User: The target is the bacterial DNA mismatch endonuclease Vsr: MADNWTPEKRSEVMGRVRSRGNKSTEVAMARLLRQFGLAGWRRHLDLPGRPDFAYRREKIAIFVDGCFWHGCPKCYRRPKSNQKFWDRKVLQNQARDRRVNRLLRAKGWKVVRVWEHQLEARERVAKRLQRHLDEARARTNRGQSR

The starting minibinder is: GEEEQEKINKKVAKAIYELAKKLLKKYEKKLKENPGDKDLKLIILVAQLIIYEVEKGKPIEIILEVFDELHELFYHVGQKESQKEVKDEIHNLP

The two are predicted to dock like this:
Amino acid sequence: MADNWTPEKRSEVMGRVRSRGNKSTEVAMARLLRQFGLAGWRRHLDLPGRPDFAYRREKIAIFVDGCFWHGCPKCYRRPKSNQKFWDRKVLQNQARDRRVNRLLRAKGWKVVRVWEHQLEARERVAKRLQRHLDEARARTNRGQSR
Amino acid sequence: GEEEQEKINKKVAKAIYELAKKLLKKYEKKLKENPGDKDLKLIILVAQLIIYEVEKGKPIEIILEVFDELHELFYHVGQKESQKEVKDEIHNLP
């Protein structure tokens, strides 16, 4: 029934899905950042791991991790998802995440990772991000005041 | 081991396959009711791709990539019930 699939047709169909808009996690995070007045973020900075959002002045990099591919222990029902679902690709993603964190921190960046499911608690995430922003801005103000 | 991981992969692929077949039937019926609906057509194409990849024995990571995109497609087109079915299937994998 579906014997006509080529790599080119697969890529075209996947591209049509992706062109429908930004990933659901990115949309949710952007809405959160706007709702709570956490201005100053940019997308597409050329940084290790290509953070979903970044504050260039404050040097804060934000990743919104999908619970599926990054192996969120809370969102998987633990007996089934911890043991039977973990495969090489998920473990490789987690190792890559740790390496990306180290690279960013070596460049002086603060790395904030937020699980997809945590976006349901928007106020808690916003308070966490505001704290990081306030701390970074306070250091800049002390160093530049006067 | 490799044998235990391969058994898990086969169970995962089978579960995804059965859900993709269920969704294909559901959305083919919906398309008959709205023959020009581009979103329904795209849902059907993605379900067909998943079925094809499982039948060809593609590596599980290839199949899961398309399955994750199906979840995102349902999000974008507002099919909340089907979106939840895909997400729940991932959470209930053996």
């Amino acid at each position: 029934m579906a014997d006509n699939w080529t790599p080119e047709k697969r890529s075209e169909v996947m591209g049509r899905v992706r062109s429908r808009g930004n990933k659901s996690t990115e949309v949710a995070m952007a809405r959160l950042l706007r709702q709570f007045g956490l201005a100053g973020w940019r997308r597409h900075l050329d940084l290790p791991g290509r953070p979903d959002f970044a504050y260039r002045r404050e040097k804060i990099a934000i990743f919104v991790d999908g619970c599926f591919w990054h192996g969120c222990p809370k969102c998987y029902r633990r007996p089934k998802s911890n043991q039977k679902f973990w495969d090489r690709k998920v473990l490789q993603n987690q190792a890559r995440d740790r390496r990306v964190n180290r690279l960013l921190r070596a460049k002086g960046w603060k790395v904030v990772r937020v699980w997809e499911h945590q976006l349901e608690a928007r106020e808690r995430v916003a308070k966490r991000l505001q704290r990081h922003l306030d701390e970074a801005r306070a250091r800049t103000n002390r160093g530049q005041s006067r | 081991g490799e044998e235990e991981q391969e058994k898990i992969n086969k169970k995962v692929a089978k579960a995804i396959y059965e859900l993709a077949k269920k969704l294909l039937k559901k959305y083919e019926k919906k398309l008959k009711e709205n023959p020009g609906d581009k979103d329904l057509k795209l849902i059907i194409l993605v379900a067909q791709l998943i079925i094809y990849e499982v039948e060809k024995g593609k590596p599980i990571e290839i199949i899961l990539e398309v399955f994750d995109e199906l979840h995102e497609l349902f999000y974008h087109v507002g099919q909340k019930e089907s979106q939840k079915e895909v997400k729940d299937e991932i959470h209930n994998l053996p």

Where do they meet?

Reply: Mainly along binder helices 2 and 3. These cover the target's Trp5, its helix bearing Arg10, Met14 and Val17, and the following loop, reaching across to its aromatic Phe68, Trp69 and Phe85. Every structure and every gain, loss or tie here is computed, not measured.

User: I'm worried Ile62Pro with Lys87His might wreck binding. Should I be?

Reply: No, predicted binding improves. Binder Pro62 keeps the backbone hydrogen bond to target Arg10, while His87 in helix 4 meets target Phe68, where lysine had no lasting partner. The binder also shifts, and neither change can be credited alone. Both enter the parent sequence, the best design so far, on which each round builds.

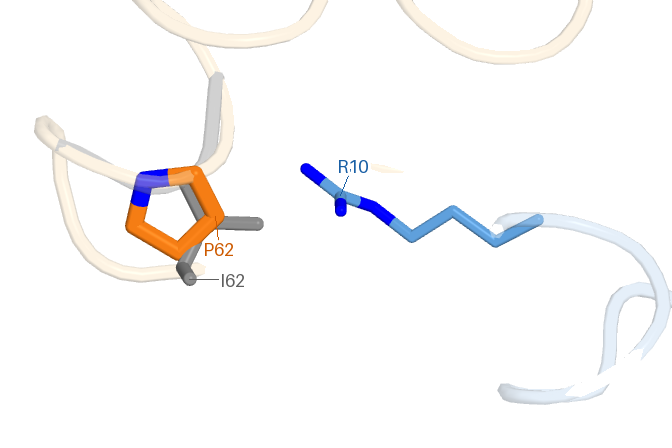
Ile62Pro beside target Arg10, with the old side chain gray, the new one orange and the target blue. Dashes in these pictures mark polar contacts in a single prediction; some don't hold up in repeat predictions, and the text doesn't count them.

User: Is the Leu64Met variant a weaker or stronger partner?

Reply: Weaker, by prediction, so leucine stays. This helix 3 position still touches target Phe85 and Trp86 but loses Asn82. Branched leucine may fit there better than flexible methionine.

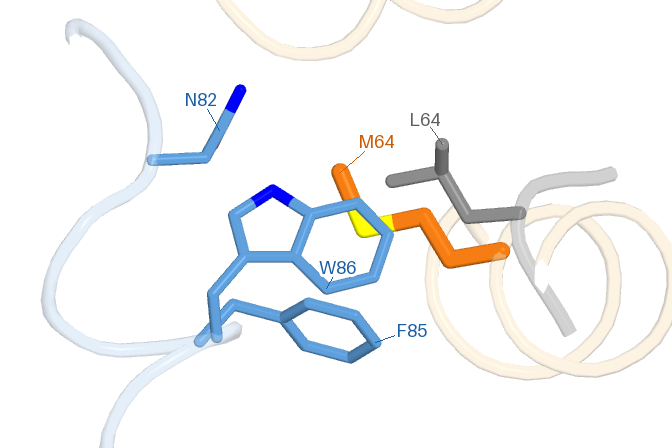
Leu64Met with target Asn82, Phe85 and Trp86.

User: Following Glu65Asp and Pro94Asn, how does the binder compare with the parent sequence?

Reply: It is predicted to bind worse, and both are dropped. In helix 3, Asp65 loses the salt bridge to target Arg10 and contact with Phe85, plausibly because it is shorter. At the binder's tail, Asn94 trades a backbone hydrogen bond to target Ser81 for contact with target Phe68 and Tyr76.

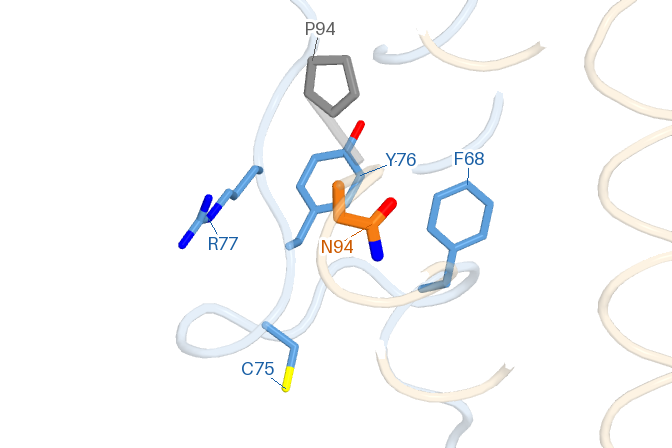
Pro94Asn with target Phe68, Cys75, Tyr76 and Arg77.

User: Describe the predicted consequence of His71Ile with His76Tyr.

Reply: Decline. In helix 3, Ile71 touches target Trp69 as well as Phe68, while position 76 moves from target Gly21 to Ser24. The binder shifts and loses a hydrogen bond to the backbone of target Arg77, which may contribute. Both histidines stay.

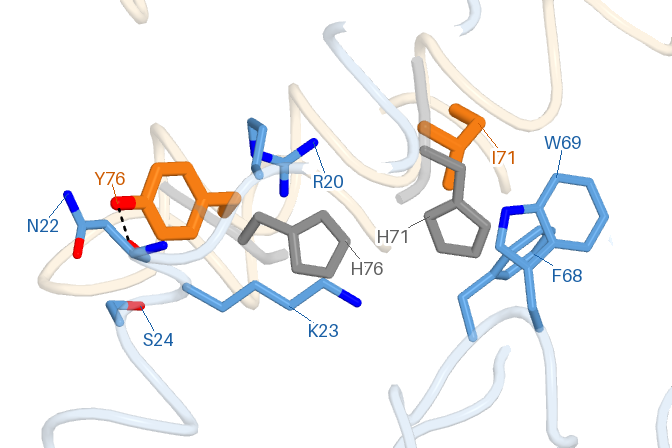
His71Ile and His76Tyr with target Arg20, Asn22, Lys23, Ser24, Phe68 and Trp69.

User: Should I worry that Ile90Tyr will spoil binding?

Reply: No, it is expected to enhance it, and it is kept. This helix 4 position exchanges target Pro79 for Phe68 while retaining Trp86, so a ring may suit those aromatic neighbours. Binder Glu61 also gains a salt bridge to target Arg88.

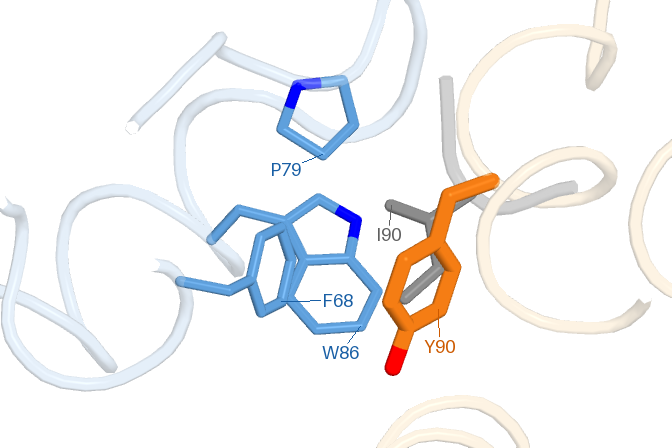
Ile90Tyr with target Phe68, Pro79 and Trp86.

User: Does Tyr52Trp with Glu69Tyr make a weaker or stronger partner?

Reply: Neither, in the predictions, so the parent sequence stands. Trp52 in helix 2 still lies against target Trp5 and adds a hydrogen bond to the backbone of Asp3. Tyr69 in helix 3 replaces a salt bridge to target Arg18 with a hydrogen bond. Gains and losses may cancel.

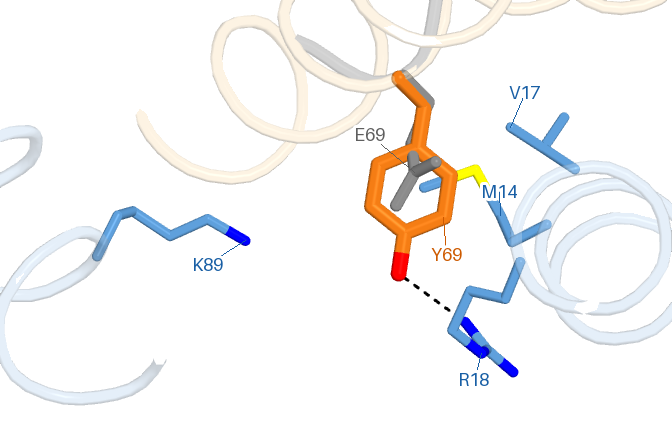
Glu69Tyr with target Met14, Val17, Arg18 and Lys89.

User: How does Glu65Gln compare with the parent sequence?

Reply: Its modelled binding is worse, so glutamate stays. Glutamine rests against target Met14, giving up the Arg10 salt bridge and Phe85 contact. Since it is similar in size but neutral, charge probably matters here.

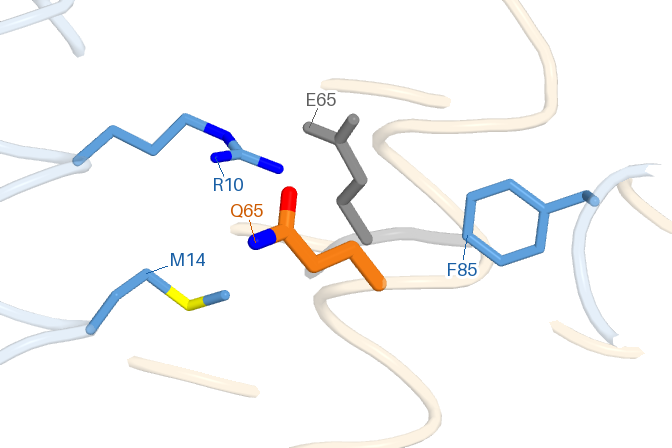
Glu65Gln with target Arg10, Met14 and Phe85.

User: What is predicted for Glu69Lys with Glu72Met?

Reply: Improvement. Met72 in helix 3 keeps target Trp69 and also reaches Val17 and Arg18. Binder Lys69 still lies along target Met14, Val17 and Arg18, but loses the salt bridge and puts its positive charge near Arg18 and Lys89. Added nonpolar contact may outweigh that repulsion, though this round cannot separate the changes. Both carry forward.

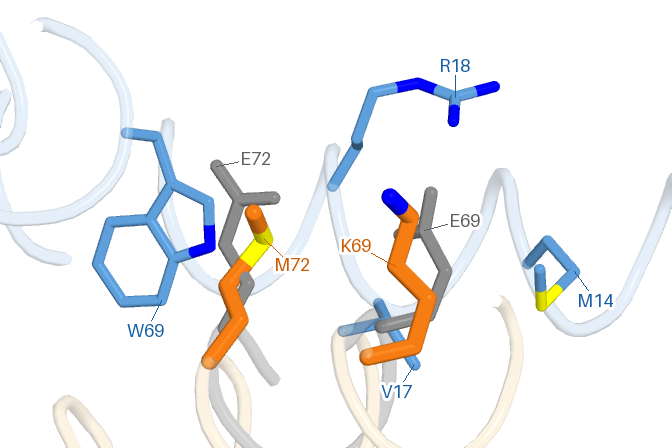
Glu69Lys and Glu72Met with target Met14, Val17, Arg18 and Trp69.

User: I'm worried His76Arg might hurt binding. Should I be?

Reply: No, predicted binding is about the same, and histidine stays. Arginine hydrogen-bonds to the target backbone at Val17, Arg18 and Arg20, but gives up histidine's bond to target Glu116, perhaps an even trade.

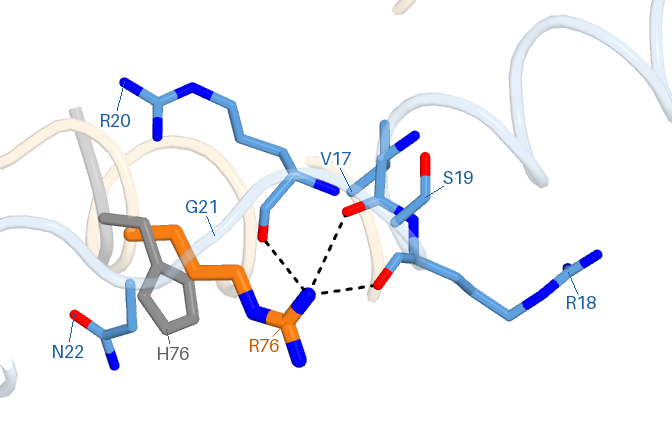
His76Arg with the target stretch from Val17 to Asn22.

User: Is Val66Trp a weaker or stronger partner?

Reply: Weaker, as modelled, so it is discarded. Valine in helix 3 touches target Met14, and tryptophan extends to Arg10 and Val13. However, binder Leu49, Glu53 and Pro62 lose contacts with Arg10, suggesting that the large ring crowds its neighbours.

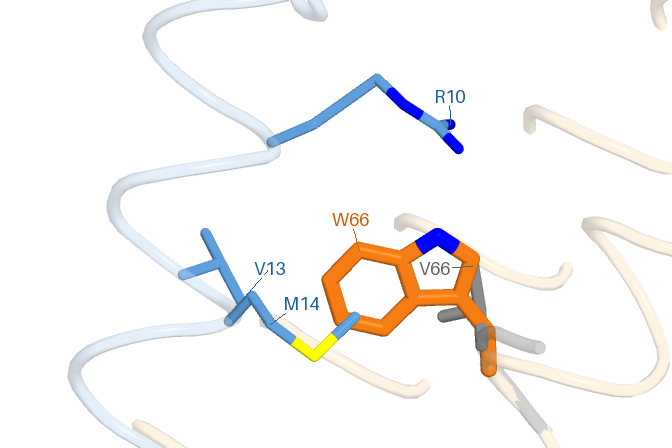
Val66Trp with target Arg10, Val13 and Met14.

User: Following Leu42Phe, how does binding compare?

Reply: It is predicted to be worse, so leucine remains. This helix 2 position keeps target Arg16 and Val17 and adds Val13, but binder Leu73 loses Val17. The extra bulk may disturb the surrounding fit.

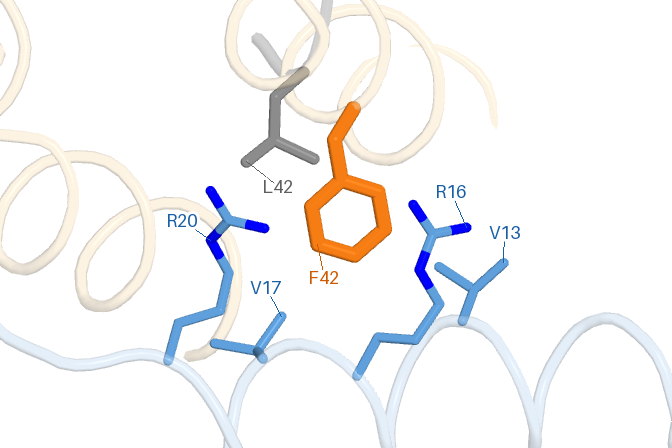
Leu42Phe with target Val13, Arg16, Val17 and Arg20.

User: Give me a verdict on the computed effect of Tyr90Leu.

Reply: Improvement. In the current parent sequence, tyrosine touches target Pro79 and Trp86; leucine reaches Phe68 as well. Shape therefore seems more important than an aromatic ring. Binder Glu65 also switches its salt bridge from target Arg10 to Lys89. Leucine is kept.

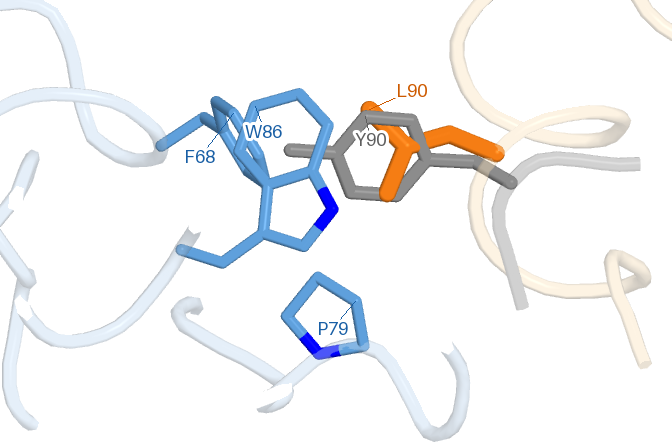
Tyr90Leu with target Phe68, Pro79 and Trp86.

User: Should I worry about Leu49Tyr with Lys69Gln?

Reply: Yes, binding is predicted to worsen greatly, and neither is kept. Tyr49 in helix 2 touches target Trp5 and Arg10, as leucine does. Binder Gln69 removes the like-charge pairing but loses contact with target Arg18. These differences don't readily explain so large a drop.

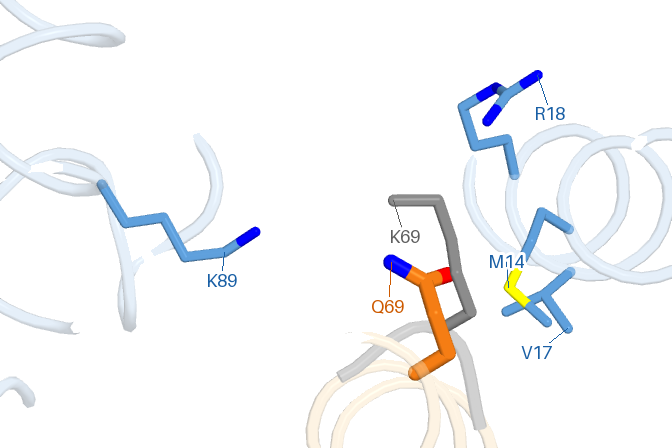
Lys69Gln with target Met14, Val17, Arg18 and Lys89.

User: Is the variant with Met72Ile and Tyr75Val weaker or stronger?

Reply: Weaker, by prediction, so both are dropped. Binder Ile72 keeps target Trp69 and adds Val17. Tyr75 in helix 3 hydrogen-bonds to target Asn22 and nestles among Thr25, Gly66, Trp69 and Glu116, whereas valine only grazes Glu116. That loss is a plausible cause, though it isn't tested alone.

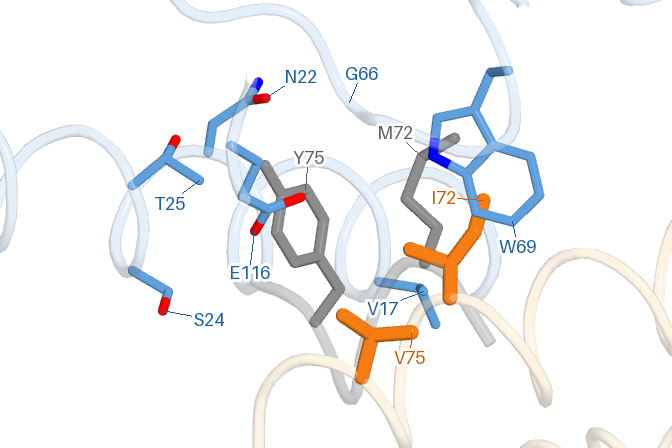
Met72Ile and Tyr75Val with target residues including Val17, Asn22, Trp69 and Glu116.

User: After Gly78Leu, how does the binder compare with the parent sequence?

Reply: Its predicted binding is far worse, so glycine stays. This loop glycine only brushes target Ser24, and leucine finds no stable partner. The binder shifts, losing polar links to target Asn82 and Arg88. Glycine may permit a backbone turn that leucine resists.

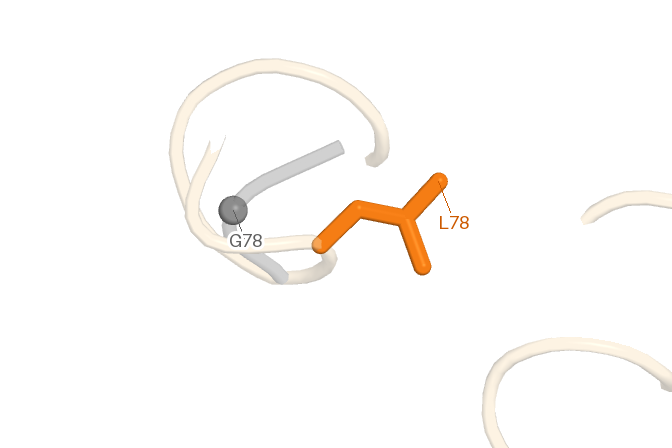
Gly78Leu, with no target residue near enough to be drawn.

User: What is the expected effect of Asp39Leu with His71Phe?

Reply: Decline, and a large one. Leu39 in helix 2 still touches target Arg20 but cannot form aspartate's salt bridge. Binder Phe71 keeps target Phe68 but loses Trp69. Either change could be responsible, and neither is kept.

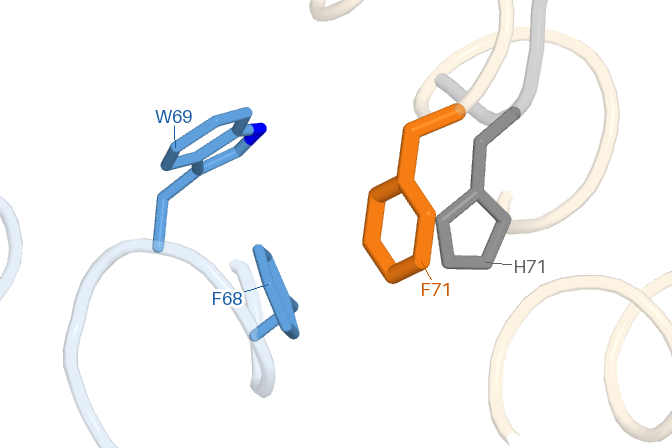
His71Phe with target Phe68 and Trp69.

User: Which design is best overall?

Reply: The one carrying Ile62Pro, Glu69Lys, Glu72Met, Lys87His and Ile90Leu. It is predicted to bind far better than the start, with a confidently modelled interface: GEEEQEKINKKVAKAIYELAKKLLKKYEKKLKENPGDKDLKLIILVAQLIIYEVEKGKPIEPILEVFDKLHMLFYHVGQKESQKEVHDELHNLP

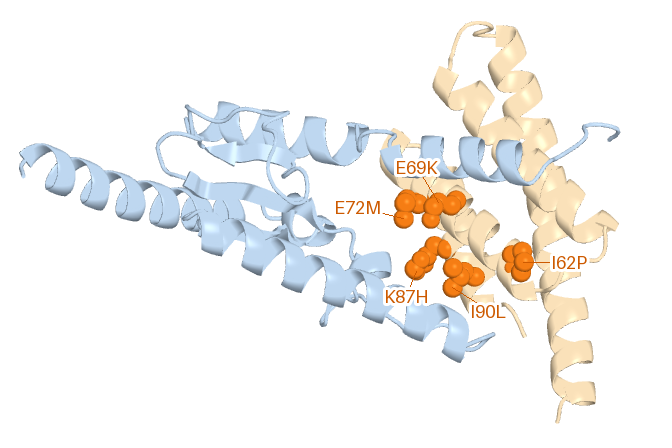
The final complex, with the target pale blue, the binder pale orange and side chains that differ from the start as orange spheres.

User: What does this target want from a binder?

Reply: The predictions favor moderately sized nonpolar side chains: binder Leu42 and Val66 against the target helix bearing Met14 and Val17, and binder Leu64, Met72 and Leu90 against the target's aromatic patch. They also favor acidic binder residues facing positive charges, with Glu65 near target Arg10 or Lys89 and probably Asp39 near target Arg20. Binder His71 and Tyr75 appear to supply useful rings beside target Trp69, although the evidence for positions 39, 71, 72 and 75 comes from paired changes.

On the binder, they argue against large rings at 42 or 66, neutralizing Glu65 and putting leucine in place of Gly78. A side chain's new contacts are best judged alongside those its neighbours lose.